A helical minibinder for an AraC effector-binding domain

The site is a chemically mixed surface, built mostly from beta strands and loops, where aromatic and aliphatic side chains lie among serines, threonines and charged groups. A binder has to cover the nonpolar parts while giving partners to the polar groups it shields from water. The target is an AraC effector-binding domain-containing protein from Paenibacillus, possibly just one domain of it, and the binder is a 93-residue helical minibinder. Nothing here has been measured: the structures and all changes in binding are computed predictions.

Target sequence: MLVEGQVRVLELPEMKLVGLSITSSFVGHDPERVEAMKQEFNRRKDEISHIIHAERYLSPHFSTENLFTYMICMEVEELTNVPEGMLGFAIPAHQYAHVRSKGDPYDELHSYVRNNDLQSNDRALAIEIYQFANPTWPDEVDVYIPLR

Starting binder: MDELKELLRRFEESEDDEEKLLEVLEEILEYFEEEGILDIDNIENLSDEDYDEIIEKAFKKYGKNIEVEDILHVLSYINVVEVYEELKRRRRR

Modelled complex:
């Protein structure tokens, strides 16, 4: 059920992911590298075995002032037969603040965390979940930031 | 594998003590170097593609047994100028 613009706190179960990643060693990213990864993902996603939720893809990311890693993955039932050049990994069960908003999802999430005396977990991945039917940021994107 | 998990745990616990943090970081990087994942003498010159390769190698060796966040957290420290200069000093002694 879509609840536009309302931040909620929830727990996601462990998720097993297979996909591609890129890393920059400083703040920001190279749009050309991100676009190339998206194109490769679109060409290769059918190589991934055991896909669940084929209608969506996940973009976990990790960001500090020194390092930015961005990923594009499918959720899978099993981490077997990971294609060459892809990563297979699990994100453990964790608590998140979640929003789907056409405004500024991260500003809304960070304001909520600040205003409710919560703390982001800067040691865990933030997650964006996109629908293949409408992958336009941020229209139908579920955005999750991890909490302590 | 149990050694790496213990090192990562110590790294997390050392966040408030710069001297301990650098000591544990060096031990982790030596572990990765012994496994062929990276070369400590070249960490000051890592390109974005080098980081991608390090991550791929680490996940190929450890991906079912180690959280990606821990690897990324360690790597986020080696790009700090003061950190890699201190690591180089320690290796030259």
């Amino acid at each position: 059920m879509l609840v536009e613009g309302q931040v909620r706190v929830l727990e996601l179960p462990e998720m097993k992911l297979v996909g591609l990643s890129i890393t920059s060693s400083f703040v920001g990213h190279d749009p050309e590298r991100v676009e190339a990864m998206k194109q490769e993902f679109n060409r290769r996603k059918d190589e991934i075995s055991h896909i669940i939720h084929a209608e969506r893809y996940l973009s976990p990311h990790f960001s500090t002032e020194n390092l930015f890693t961005y990923m594009i993955c499918m959720e899978v039932e099993e981490l077997t037969n990971v294609p060459e050049g892809m990563l297979g990994f699990a994100i453990p069960a964790h608590q998140y603040a979640h929003v789907r908003s056409k405004g500024d999802p991260y500003d809304e999430l960070h304001s909520y965390v600040r205003n409710n005396d919560l703390q982001s977990n800067d040691r865990a991945l933030a997650i964006e979940i996109y629908q293949f039917a409408n992958p336009t940021w941020p229209d139908e994107v579920d955005v999750y930031i991890p909490l302590r | 594998m149990d050694e790496l998990k213990e090192l990562l745990r110590r790294f997390e616990e050392s966040e408030d003590d710069e001297e301990k943090l650098l000591e544990v970081l060096e031990e982790i990087l030596e572990y990765f170097e012994e496994e062929g994942i990276l070369d400590i003498d070249n960490i000051e010159n890592l390109s974005d593609e080098d980081y991608d390769e390090i991550i791929e190698k680490a996940f190929k060796k450890y991906g079912k047994n180690i959280e990606v966040e821990d690897i990324l957290h360690v790597l986020s420290y080696i790009n700090v100028v003061e950190v890699y200069e201190e690591l180089k000093r320690r290796r030259r002694r």

In the starting model, binder helix 3 runs past target Thr23, Arg33 and Leu87, while helix 4 meets target Phe62, Phe89 and the loop around Arg123. Each step mutates the baseline, meaning the best design so far, and is compared with it. All mutations are in the binder.

Step 1, Val68Met, is predicted to strengthen binding. In helix 4, valine reaches only target Phe89, whereas methionine keeps that contact and extends to target Met71 and Leu125. A longer, flexible nonpolar side chain probably fills this hydrophobic patch better. Binder Val80 also comes into contact with target Asn66. Met68 joins the baseline.

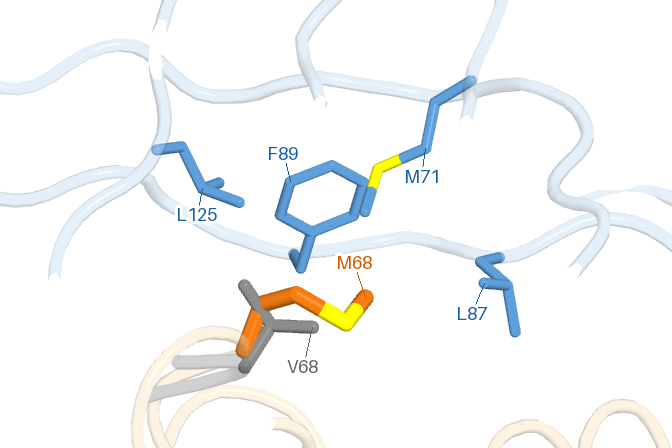
Binder Val68Met with target Met71, Leu87, Phe89 and Leu125, showing the old side chain in gray, the new one in orange and target residues in blue. The close-ups each come from a single predicted structure, whose polar contacts are dashed; the text counts only contacts that most of the models share.

Step 2, Val80Ser, comes out behind in the prediction. Valine, in the loop after helix 4, rests against target Asn66, which serine only grazes. That lost cover may matter, as may the loss of a hydrogen bond from binder Asp48 to the target Ser25 backbone. The baseline keeps Val80.

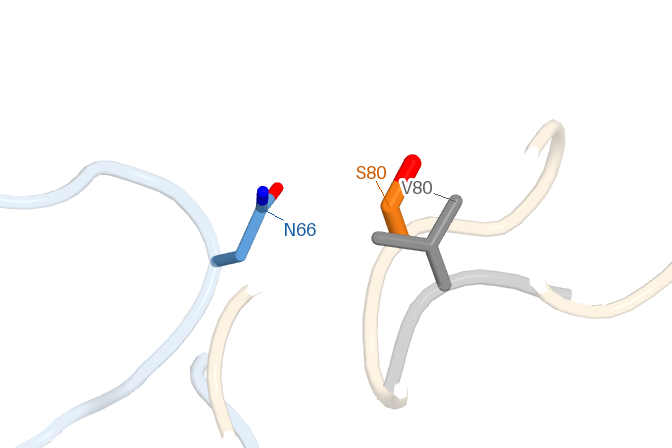
Binder Val80Ser with target Asn66.

Step 3 combines Glu49Asp/Val80His, and predicted binding is reduced. Aspartate preserves the salt bridge from helix 3 to target Arg33, and histidine still touches target Asn66, although binder Asn79 no longer lies against that residue. These modest shifts do not clearly explain the result or single out either mutation. Neither is kept.

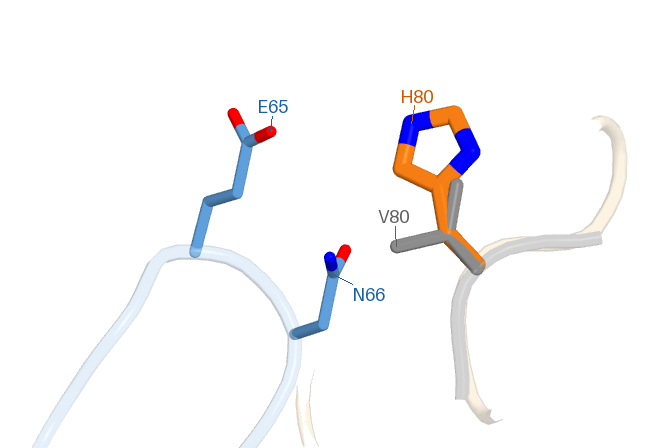
Binder Val80His with target Glu65 and Asn66.

In step 4, Asp48Thr is predicted to be damaging. The aspartate in helix 3 forms a salt bridge with target Arg33, hydrogen bonds to the target Ser25 backbone and touches target Thr23 and Ser24. Threonine stays against Ser24 and Arg33 but makes neither polar interaction, suggesting that the carboxylate is what counts. Asp48 stays.

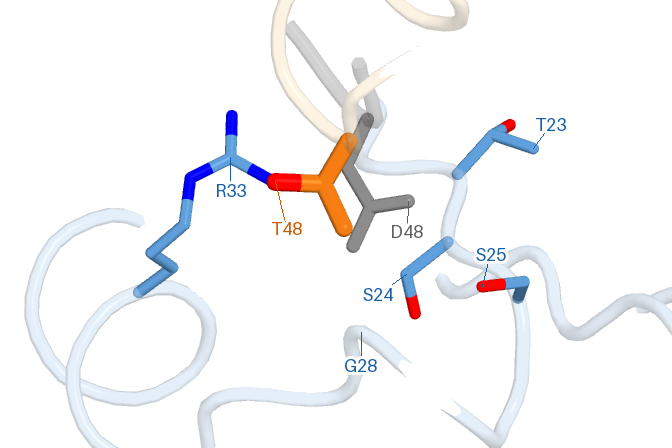
Binder Asp48Thr with target Thr23, Ser24, Ser25, Gly28 and Arg33.

Step 5, Glu67Tyr, comes out ahead in the prediction. From the loop before helix 4, glutamate touches only target Pro92. Tyrosine spreads across target Ala90, Ile91 and Pro92 and hydrogen bonds to target Glu14. The likely gain is a ring that covers nonpolar surface, with a hydroxyl that suits an acid the old glutamate would tend to repel. Tyr67 is carried forward with Met68.

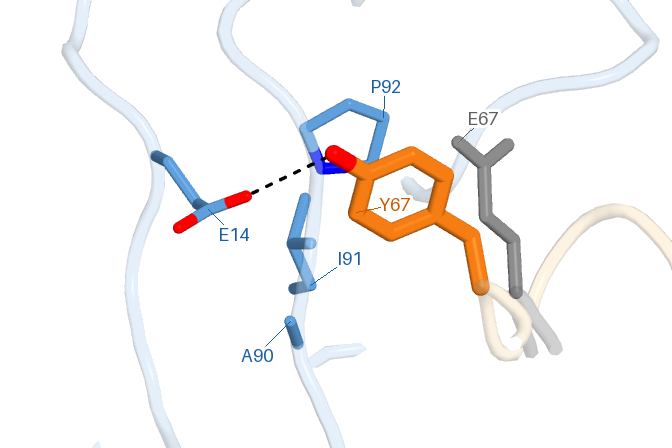
Binder Glu67Tyr with target Glu14, Ala90, Ile91 and Pro92.

With Glu56Lys in step 6, predicted binding is essentially unchanged. Both side chains lie against target Leu87 from helix 3, presumably through their hydrocarbon stems, so the sign of the charge seems unimportant. The baseline is unaltered.

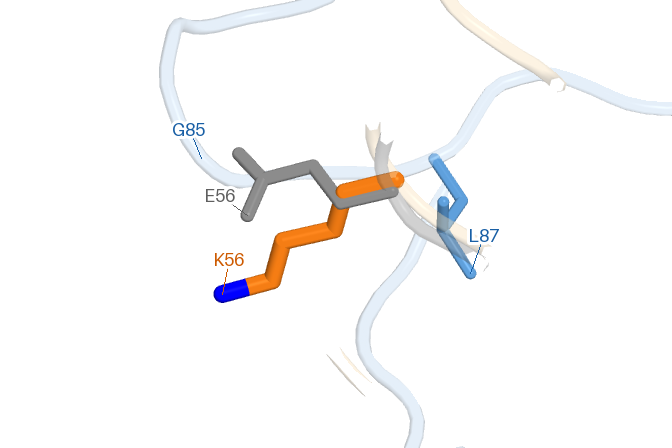
Binder Glu56Lys with target Gly85 and Leu87.

Step 7, Glu12Phe, is predicted to be tolerated. Helix 1 gives up a salt bridge to target Arg123 and places a ring against it instead. Arginine can pair with either an acid or an aromatic face, so this may be an even trade. With no clear gain, Glu12 remains.

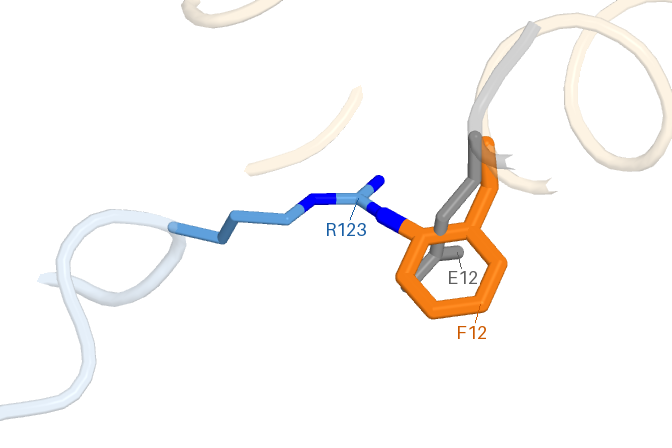
Binder Glu12Phe with target Arg123.

Step 8, Glu12Trp, comes out about level in the prediction. The larger ring also replaces the salt bridge with simple contact against target Arg123 and finds no further partner. Extra aromatic area appears to add little, and the mutation is not adopted.

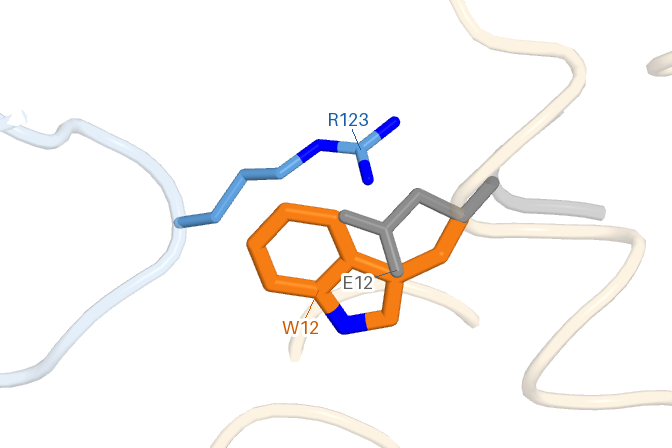
Binder Glu12Trp with target Arg123.

Step 9, Asp48Asn/Asp52Ser, is predicted to weaken binding sharply. Both helix 3 aspartates form salt bridges with target Arg33 in the baseline. Asn48 still touches that arginine but exchanges hydrogen bonds to target Ser25 for one to the target Gly28 backbone. Ser52 keeps the hydrogen bond to the target Thr23 backbone and bonds to Arg33, but loses target Ile22. Neutral hydrogen bonds seem a poor substitute for the paired charges, though the cost cannot be divided between the mutations. Both aspartates stay.

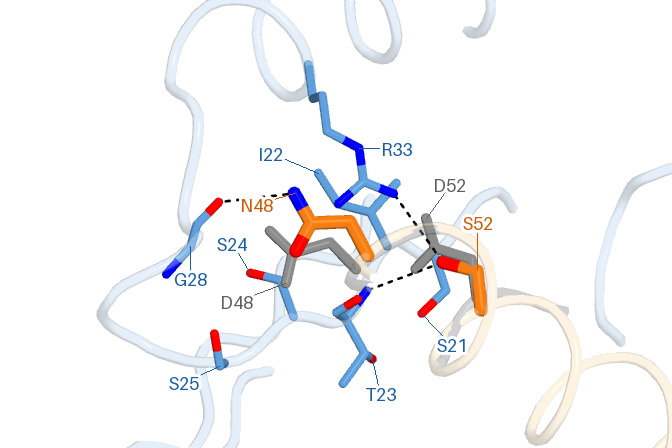
Binder Asp48Asn/Asp52Ser with target Ser21, Ile22, Thr23, Ser24, Ser25, Gly28 and Arg33.

In step 10, Tyr67Leu reduces predicted binding. Leucine holds on to target Pro92 but loses target Ala90, Ile91 and the hydrogen bond to Glu14, leaving the same footprint as the original glutamate. Hydrophobicity alone apparently cannot replace tyrosine's reach and hydroxyl. Tyr67 is retained.

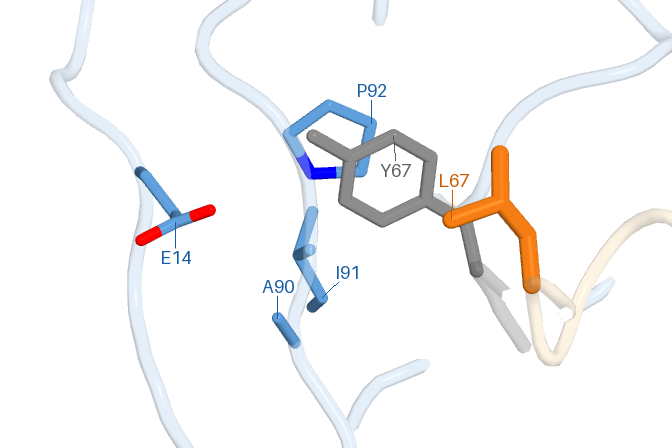
Binder Tyr67Leu with target Glu14, Ala90, Ile91 and Pro92.

Step 11, Met68Tyr, comes out far behind in the prediction. Tyrosine keeps target Met71 and Phe89, adds target Leu87 and hydrogen bonds to target Ser21, but leaves target Leu125. Elsewhere, binder Asp48 loses its bond to the target Ser25 backbone, and binder Glu15 sits near the like charge of target Asp122. The rigid ring may be too bulky, shifting the binder at a cost that outweighs its new contacts. Met68 stays.

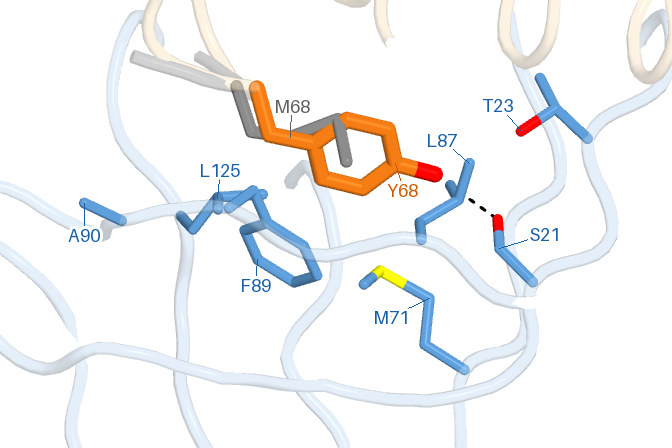
Binder Met68Tyr with target Ser21, Thr23, Met71, Leu87, Phe89, Ala90 and Leu125.

Step 12, Glu85Lys, leaves predicted binding much as it was. Neither residue at this helix 5 position makes lasting contact with the target, which probably explains why reversing the charge matters so little. The baseline stands.

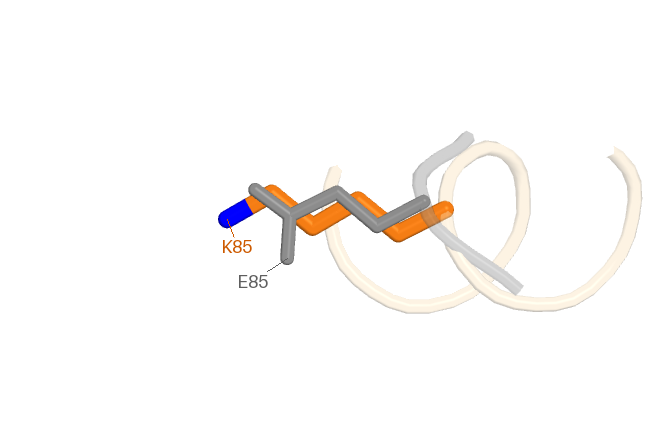
Binder Glu85Lys, with no target residue near enough to draw.

Step 13, Glu34Asp/Asn79Ala, is predicted to be damaging. Position 34, in helix 2, is away from the interface before and after. At the end of helix 4, Asn79 hydrogen bonds to the backbone of target Ser25 and Asn66, whereas alanine merely touches Asn66. Losing those bonds without a useful replacement is a possible cause, but an effect of Asp34 on the binder's fold cannot be excluded. Both are dropped.

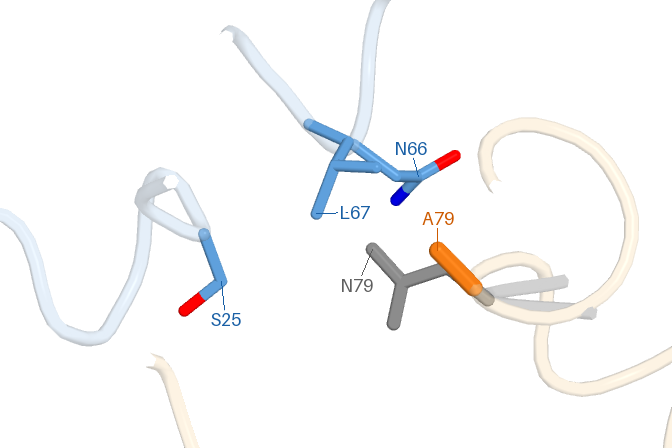
Binder Asn79Ala with target Ser25, Asn66 and Leu67.

In step 14, Leu72Val is predicted to weaken binding. This helix 4 position touches target Phe62 and Thr69 with either residue, so the contacts alone do not explain the loss. The shorter valine may fit less snugly, and it is also less favorable in a helix. Leu72 remains.

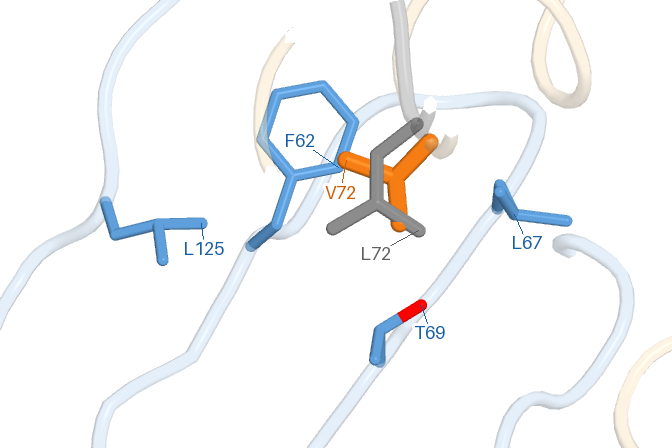
Binder Leu72Val with target Phe62, Leu67, Thr69 and Leu125.

For step 15, Glu12Asp/Leu72His, predicted binding is reduced. Asp12 keeps the salt bridge with target Arg123. His72 adds contact with target Thr64, Leu67 and Phe68, and hydrogen bonds to Thr64, Thr69 and the Leu67 backbone, while binder Tyr67 loses its bond to target Glu14. Burying a polar ring may cost more than these bonds repay, although the histidine is not tested alone. Neither mutation is kept.

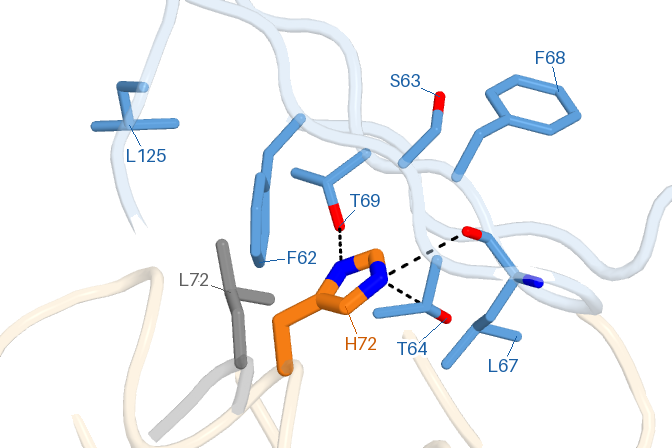
Binder Leu72His with target Phe62, Ser63, Thr64, Leu67, Phe68, Thr69 and Leu125.

Step 16, Leu72Met, comes out behind in the prediction. Methionine keeps target Phe62 and Thr69 and adds target Leu67, so no lost contact accounts for the result. Taken with valine and histidine, it suggests that leucine's particular shape matters more than added reach. The baseline keeps Leu72.

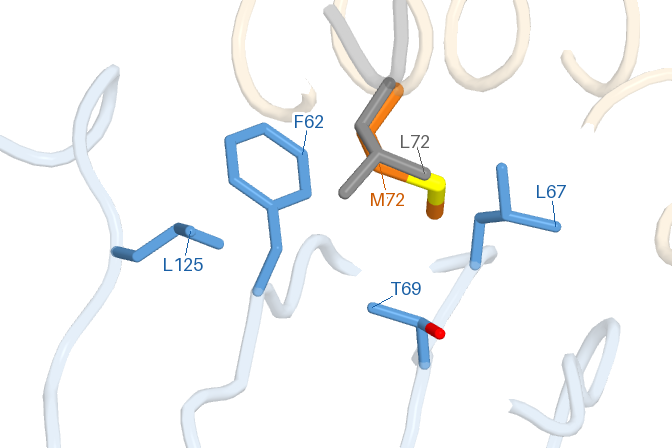
Binder Leu72Met with target Phe62, Leu67, Thr69 and Leu125.

Step 17, Asn79Leu/Val80Ser, is predicted to be advantageous. Leucine gives up the hydrogen bonds to the backbone of target Ser25 and Asn66 and only brushes target Leu67. Position 80 has just marginal contact with target Asn66, both before and after. The contacts do not explain the gain, although leucine might stabilize the helix end. Val80Ser alone was predicted to be damaging on an earlier baseline, where valine lay more firmly against Asn66, so context may matter and the credit belongs to the pair. Both enter the baseline.

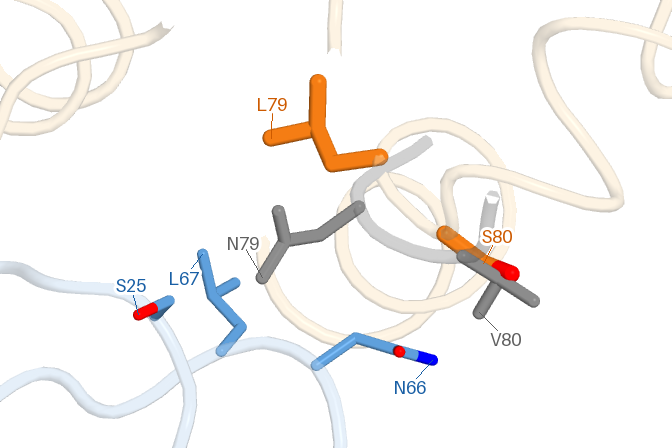
Binder Asn79Leu/Val80Ser with target Ser25, Asn66 and Leu67.

Step 18, Glu56Ala, is predicted to be tolerated. Alanine all but loses the contact with target Leu87 at no evident cost. Together with the lysine result, this suggests that position 56 contributes little. Glu56 is left in place.

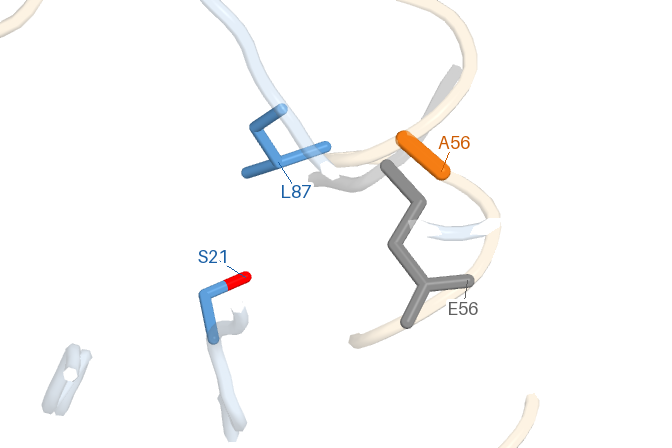
Binder Glu56Ala with target Ser21 and Leu87.

The best design overall carries Glu67Tyr/Val68Met/Asn79Leu/Val80Ser. Its predicted binding is greatly improved over the start, and its interface is modelled with confidence.

Final binder: MDELKELLRRFEESEDDEEKLLEVLEEILEYFEEEGILDIDNIENLSDEDYDEIIEKAFKKYGKNIYMEDILHVLSYILSVEVYEELKRRRRR

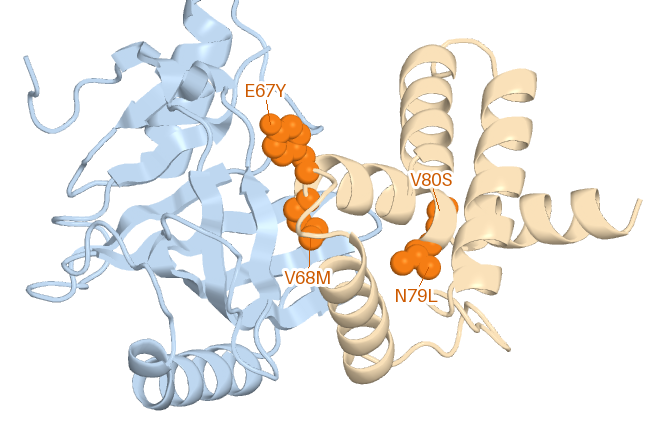
The final complex, with the target in pale blue, the binder in pale orange and side chains that differ from the start as orange spheres.

The predictions favor a binder that pairs acidic side chains with target Arg33 and covers the neighboring nonpolar surface with well-fitted ones. Binder positions 48 and 52 are best kept as aspartates. Position 67 favors tyrosine, spanning target Ala90 to Pro92 and bonding to Glu14. Position 68 favors a flexible methionine against target Phe89, and position 72 a leucine against target Phe62. Binder Tyr51, Ile55, Phe59, Glu69, His73 and Ser76 also line the interface but are untested. Leu79 and Ser80 are favored together, for reasons that remain unclear.

Binder positions 12, 56 and 85 appear permissive, at least for the substitutions tried singly. The predictions argue against neutralizing the aspartates facing target Arg33, replacing binder Tyr67 with leucine, putting tyrosine at 68, or reshaping Leu72. They also caution against judging a side chain by added contacts alone, since new hydrogen bonds at 68 and 72 accompany weaker predicted binding.